# Mutating a nanobody against a Bacillus group-specific protein

An arginine stood out at the binding site of the target, a group-specific protein from Bacillus. It projected from a helix between acidic and hydrophobic neighbours, offering both a charged tip and a long nonpolar stem. All structures and binding outcomes here were computed, and none came from an experiment.

Target sequence: MNTTQNMQKERIKEELIRFCKEGVYTDGFNAEFQEELIKNADKIADILISDECQVDMDNLKDEIEDAIRVYVLLR

Starting nanobody: QLQLVESGGGLVQAGGSLRLSCTASGSMGPAGWFRQGPGKEREFVAVIWSDGLKTYYVDSVKGRFTISRDNAKNTLYLQMNSLKSEDTAVYYCAAFDEDDYDLYVYWGKGTRVTVSS

A model of the two together, with the target as the first chain:
């Protein structure tokens, strides 16, 4: 993973954790699931920045929502 | 509520090919294929993102199976090539409803694939 991907990964993790803690993703989510997402933020970010994916950093909320859904399918 | 219907299963000889289809009653978010072999638990096969550009596969099918989607037709595909007897399973389509903001996964009833040696 190159330096640009590492910076994107860390930004994605920060935004996911912030959204979970601030309640941005709380509609229909329980606290236990929010804690699961925070624990797995690294894995969820990796789903977003895989070798074949271009991440739209200007539309990060939608990117994270899809990554969470893919995480749910895969876990 | 999203309804998913799989088709395209059947009996095929080892080395052969099949194409599975899954037609949804509405727009799908991320979607994928799972399978359950005789006496086994259901396992992940392939997933595709909403826009159809990003995919991910279980290692045992990489290079042999291709997931794709046609969002205009609300349809998900699995092209299965170089089939092996261990690919014998009931294959299930699974998807999120694109219009729902919950995390509920909808499932089809499955389509049976039998690979004979």
């Amino acid at each position: 993973m190159n330096t640009t991907q590492n910076m994107q990964k860390e930004r994605i993790k920060e935004e996911l954790i912030r959204f979970c803690k601030e309640g941005v993703y709380t509609d229909g989510f329980n606290a236990e699931f929010q804690e699961e997402l925070i624990k797995n933020a690294d894995k969820i970010a990796d789903i977003l920045i895989s070798d074949e994916c271009q991440v739209d950093m200007d539309n990060l909320k939608d990117e994270i929502e899809d990554a969470i859904r893919v995480y749910v399918l895969l876990r | 509520q999203l309804q998913l219907v799989e088709s395209g299963g059947g009996l095929v000889q080892a080395g052969g090919s099949l194409r599975l289809s899954c037609t949804a009653s509405g727009s799908m978010g991320p979607a994928g294929w799972f399978r359950q072999g005789p006496g086994k638990e259901r396992e992940f096969v392939a997933v595709i993102w909403s826009d159809g550009l990003k995919t991910y596969y279980v290692d045992s099918v990489k290079g042999r199976f291709t997931i794709s989607r046609d969002n205009a037709k609300n349809t998900l595909y699995l092209q299965m090539n170089s089939l092996k007897s261990e690919d014998t399973a009931v294959y299930y389509c699974a998807a999120f409803d694109e219009d729902d903001y919950d995390l509920y996964v909808y499932w089809g009833k499955g389509t049976r694939v039998t690979v004979s040696s």

Numbering ran sequentially along each chain, not by an antibody scheme. Each variant was built on the running best and compared with it.

## S50T

The binder's Ser50 hydrogen-bonded to target Asp66. With S50T, the binder was predicted to grip about as tightly as the starting design, which was retained. Thr50 only grazed Asp66, but a new salt bridge from binder Lys54 to target Glu63 may have compensated.

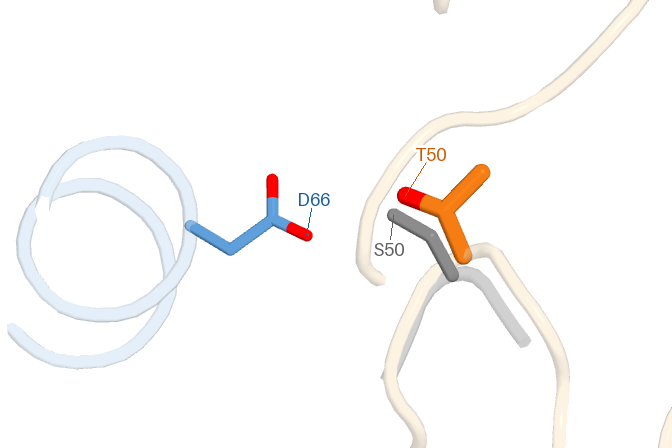
S50T beside target Asp66, with the old side chain gray, the new one orange and target residues blue. Each close-up shows one of several predicted models, with close polar atoms joined by dashes; the text counts only contacts that most of the models share.

## W49R

Binder Trp49 lay against target Ile47 and Val70. Against the running best, W49R won by a wide margin on predicted binding and was carried forward.

Arg49 hydrogen-bonded to the backbone of target Ile47 and Leu48, while binder Lys54 lost its bond to Leu48. Binder Val47 now reached target Leu73 and Leu74, and binder Leu53 met target Cys53. Replacing a bulky ring with a flexible hydrogen-bond donor probably let the surfaces settle together.

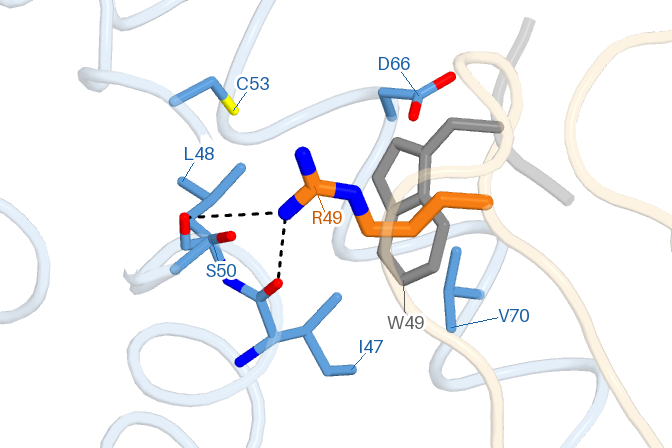
W49R with target Ile47, Leu48, Asp66 and Val70.

## Y56W

Binder Tyr56 rested on target Val70 and Leu74. The computed binding outlook for Y56W was positive, and it became the running best. Trp56 kept both contacts and added target Ile47, suggesting that the larger ring covered more of this hydrophobic patch.

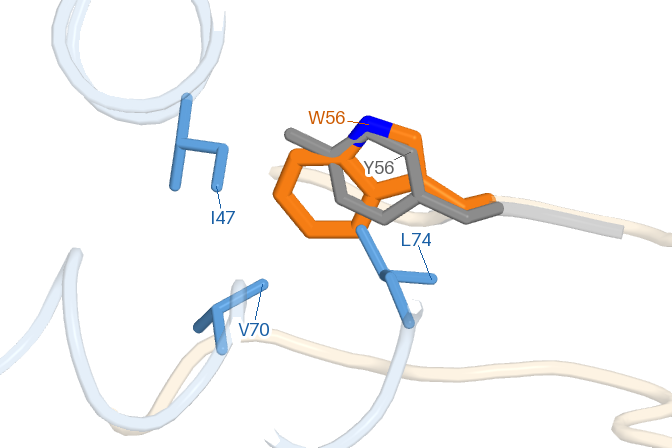
Y56W with target Ile47, Val70 and Leu74.

## D100P

The backbone of binder Asp100 hydrogen-bonded to target Arg69. In modelled binding, the D100P variant underperformed the running best and was dropped.

Pro100 lay against target Glu65, and the backbone bonds to Arg69 from binder positions 100 and 102 disappeared. Binder Asp97 bonded to Arg69 instead, and binder Tyr101 to target Lys61 and Glu65. Proline restricts the backbone and probably forced a less suitable loop shape.

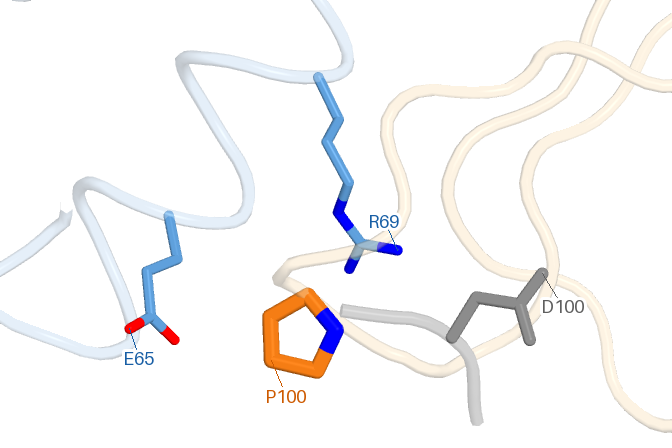
D100P with target Glu65 and Arg69, the earlier binder superimposed on the new pose.

## D51N

Binder Asp51 only brushed target Cys53. D51N was predicted to benefit binding and was kept.

Asn51 made no stable contact itself. However, binder Arg49 traded its bonds to the target backbone for salt bridges with target Glu63 and Asp66, and binder Lys54 bonded to the backbone of target Ile47. Removing a nearby negative charge may have freed Arg49 to pair with the target's acids.

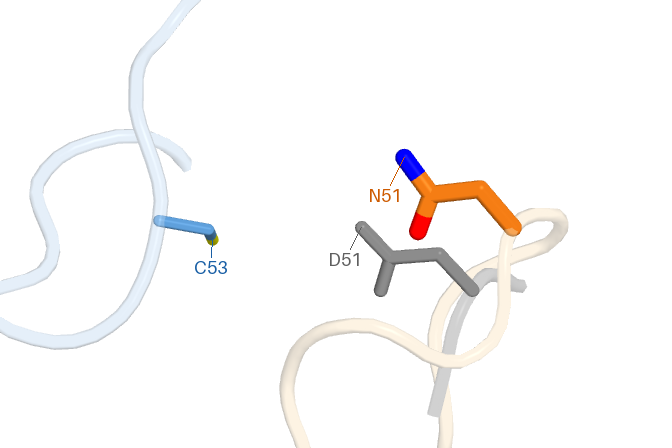
D51N near target Cys53.

## F96D

Binder Phe96 sat against target Arg69, Val72 and Leu73. Once F96D was made, the binder was expected to grip far more loosely, so Phe96 stayed.

Asp96 formed a salt bridge with Arg69 but abandoned the two hydrophobic residues. Binder Phe34 and Val47 also lost target Leu73, and binder Asp102 lost its backbone bond to Arg69. The ion pair apparently could not repay the lost packing.

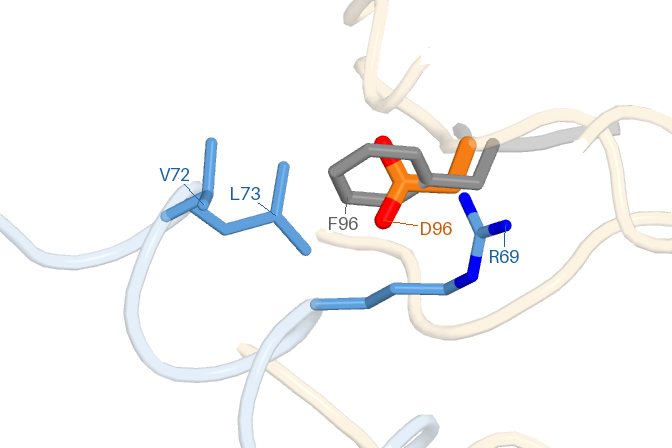
F96D with target Arg69, Val72 and Leu73.

## W56F

Binder Trp56 covered target Ile47, Val70 and Leu74. W56F roughly tied with the running best on predicted binding and was not adopted. Phe56 reached the same residues, so tryptophan's earlier advantage over tyrosine may have owed less to size than to removing a hydroxyl from a nonpolar patch.

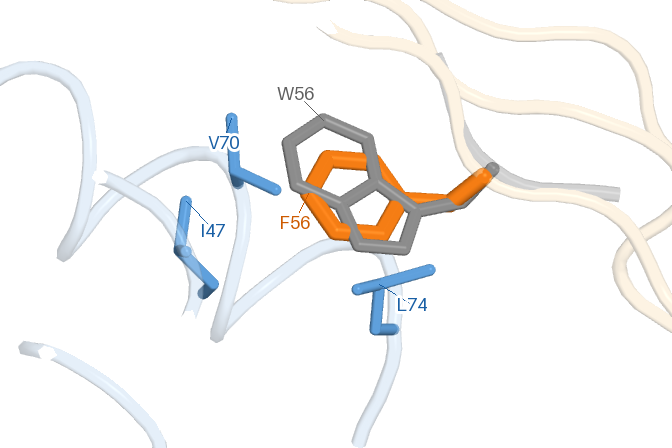
W56F with target Ile47, Val70 and Leu74.

## D102N

Binder Asp102 touched target Asp27 and bonded through its backbone to target Arg69. The computed outlook for D102N was neutral, leaving the running best unchanged. Asn102 preserved both contacts, so the charge seemed to matter little.

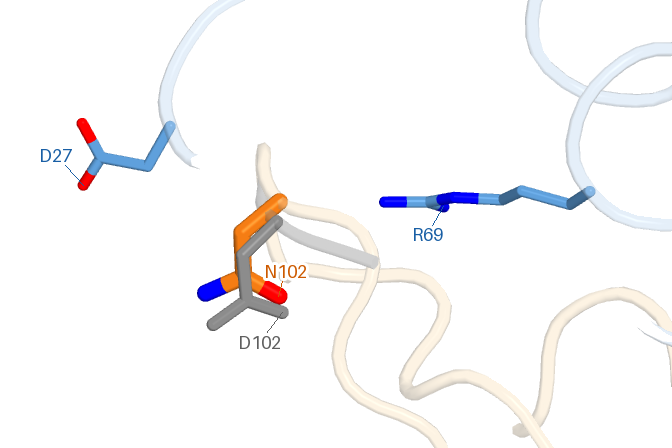
D102N with target Asp27 and Arg69.

## Y101E

Binder Tyr101 skimmed target Asp27, Phe29, Glu65 and Arg69. The Y101E variant's predicted binding paralleled that of the running best, which was retained. Glu101 made only glancing contact with target Thr26, Glu65 and Arg69, consistent with a peripheral position.

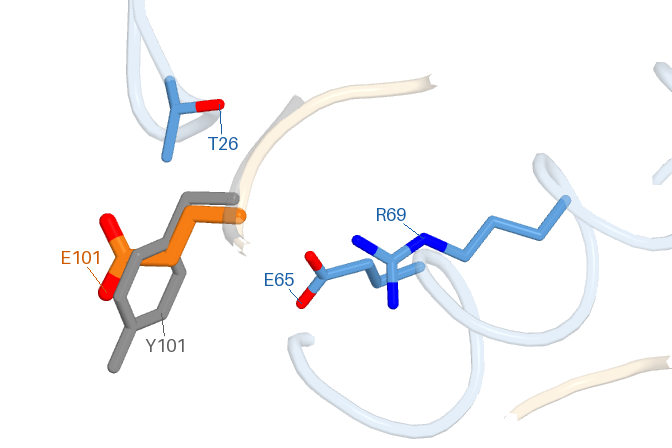
Y101E with target Thr26, Glu65 and Arg69.

## P30R

Binder Pro30 nestled against target Asp66, Arg69 and Val70. P30R was predicted to be highly detrimental to binding and was discarded.

Arg30 gained a salt bridge with Asp66 but lost Val70. Binder Ser50 lost its bond to Asp66, and binder Val47 left target Leu73 and Leu74. Although binder Lys54 and Trp56 gained contacts, the long side chain probably disrupted a close fit that suited compact proline.

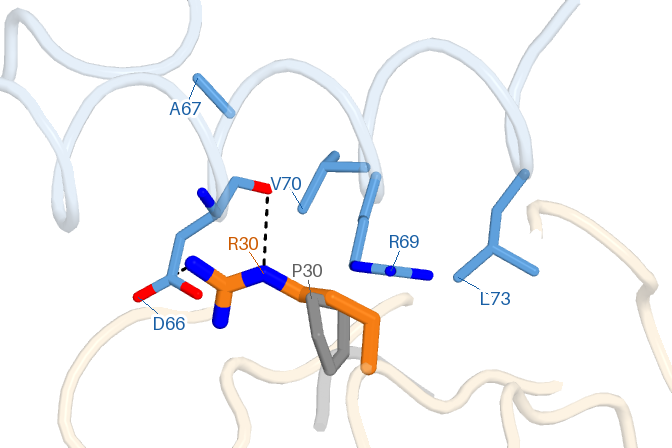
P30R with target Asp66, Arg69 and Val70.

## R49W

Binder Arg49 paired with target Glu63 and Asp66. With R49W restoring the starting residue, the modelled grip was far looser, and Arg49 stayed.

Trp49 lay against target Ile47, Asp66 and Val70 without salt bridges. Binder Val47 shifted from target Leu73 and Leu74 to Val70, and binder Leu53 lost target Cys53. Arginine again appeared to support neighbouring packing as well as its own polar contacts.

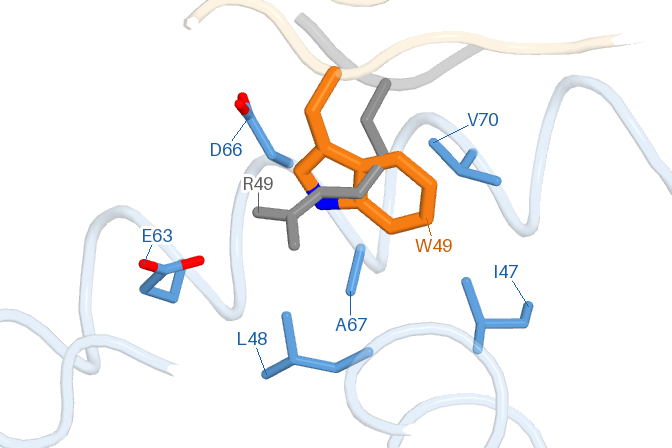
R49W with target Ile47, Glu63, Asp66 and Val70.

## L103Y

Binder Leu103 leaned on target Phe29 and Phe33. Against the running best, L103Y was a predicted tie and was set aside. Tyr103 kept those contacts and added target Ile68 and Arg69, so the broader contact brought no evident gain.

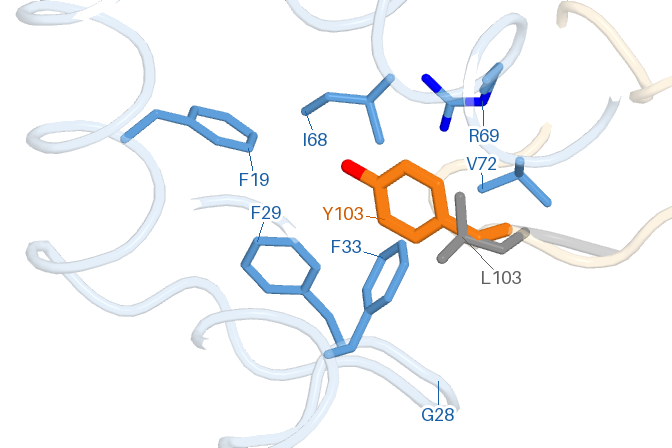
L103Y with target Phe29, Phe33, Ile68 and Arg69.

## D100S

Binder Asp100 held target Arg69 through a backbone hydrogen bond. The modelled binding outlook for D100S was neutral, and Asp100 remained. Ser100 kept the bond, while binder Glu98 came near the like-charged target Asp66. Taken with the proline variant, this suggested that backbone geometry mattered more here than charge.

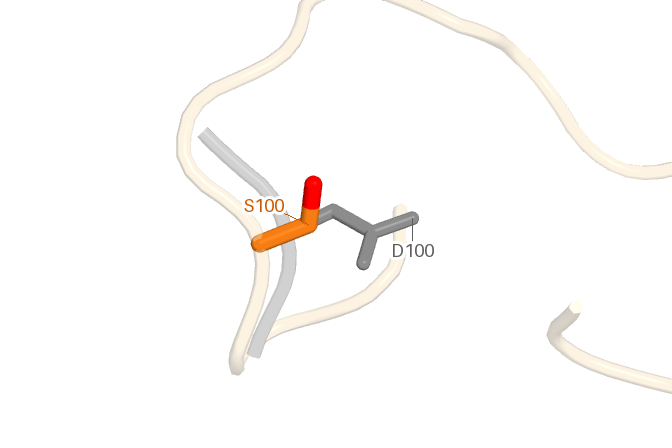
D100S, with no target residue near enough to be drawn.

## F96L

The ring of binder Phe96 spanned target Arg69, Val72 and Leu73. The F96L variant fell short of the running best in predicted binding and was dropped. Leu96 lost Val72, which binder Leu103 picked up, and binder Asp102 lost its backbone bond to Arg69. Hydrophobicity alone seemed insufficient.

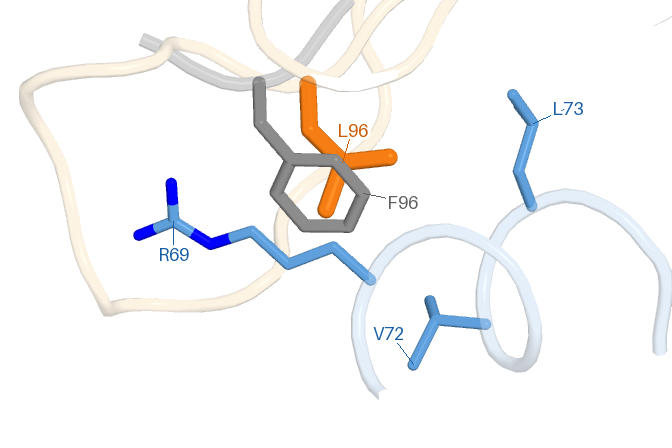
F96L with target Arg69, Val72 and Leu73.

## F96M

F96M also replaced the binder ring lying on target Arg69, Val72 and Leu73. It was predicted to harm binding and was not kept. Met96 missed Leu73, binder Pro30 lost target Asp66, and a backbone bond to Arg69 passed from binder Asp102 to Asp97. A flexible chain apparently could not reproduce the broad aromatic face.

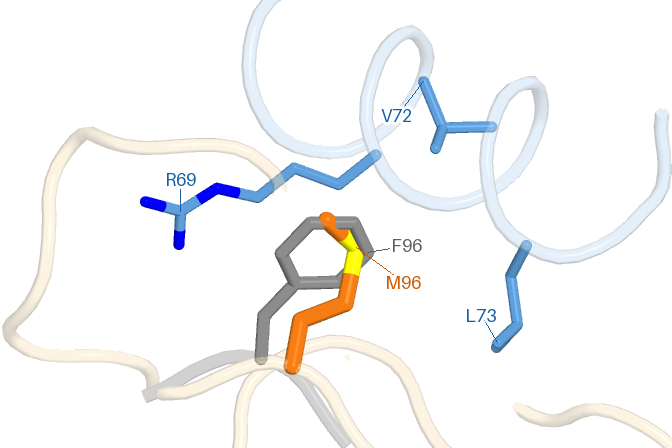
F96M with target Arg69, Val72 and Leu73.

## L103Q

Binder Leu103 contacted target Phe29 and Phe33. After L103Q, the binder was expected to hold about as tightly as the running best, which stood. Gln103 retained only Phe33, suggesting that this packing contributed little.

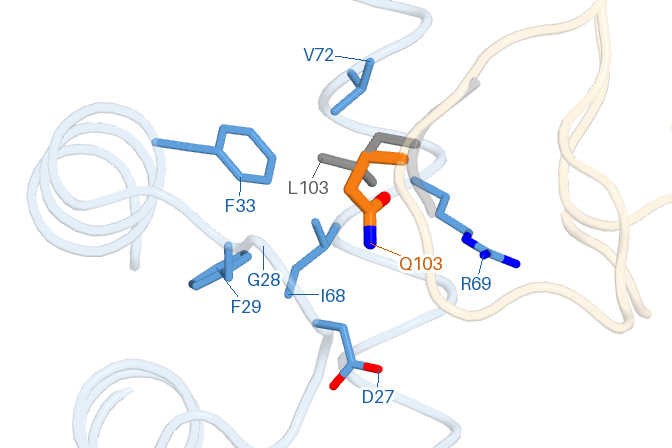
L103Q with target Phe29 and Phe33.

## Y101R

Binder Tyr101 lightly touched target Asp27, Phe29, Glu65 and Arg69. Y101R drew level with the running best on computed binding and was not carried forward. Arg101 formed a salt bridge with Glu65 and a backbone bond to Arg69, perhaps too exposed to water to add much.

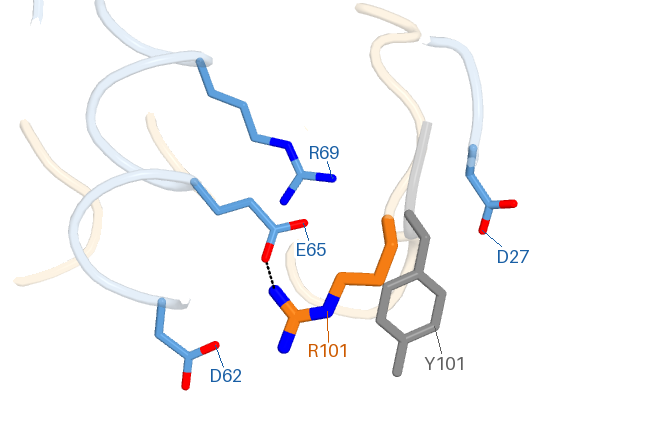
Y101R with target Asp27, Asp62, Glu65 and Arg69.

## The resulting design

The best design combined W49R, Y56W and D51N. It was predicted to bind far better than the start, with a confidently modelled interface.

Final sequence: QLQLVESGGGLVQAGGSLRLSCTASGSMGPAGWFRQGPGKEREFVAVIRSNGLKTWYVDSVKGRFTISRDNAKNTLYLQMNSLKSEDTAVYYCAAFDEDDYDLYVYWGKGTRVTVSS

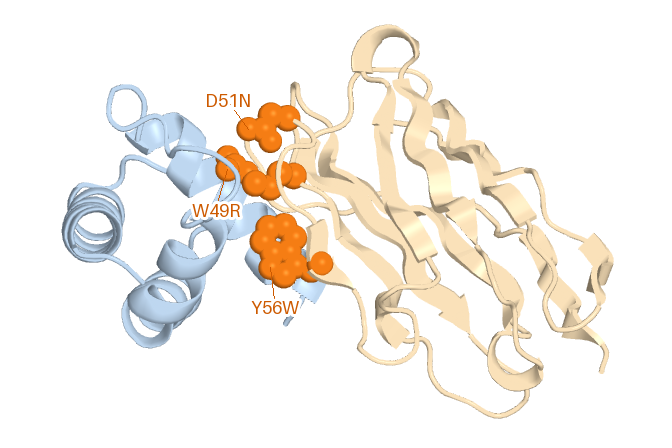
The final complex, with the target pale blue, the binder pale orange and side chains differing from the start as orange spheres.

## What the target wanted from a binder

The predictions favored aromatic cover for the target's hydrophobic surface: phenylalanine at binder position 96, across target Arg69, Val72 and Leu73, and tryptophan or phenylalanine at 56, over target Ile47, Val70 and Leu74. They also favored binder Arg49 facing target Glu63 and Asp66, with neutral asparagine at binder position 51 and compact proline at 30.

Binder positions 100 to 103 tolerated varied side chains, probably because that loop held target Arg69 largely through its backbone. The predictions disfavored proline at binder position 100, tryptophan at 49 and every nonaromatic residue tried at 96. Salt bridges bought at the cost of hydrophobic packing, as with binder Arg30 and Asp96, were predicted to be especially poor trades.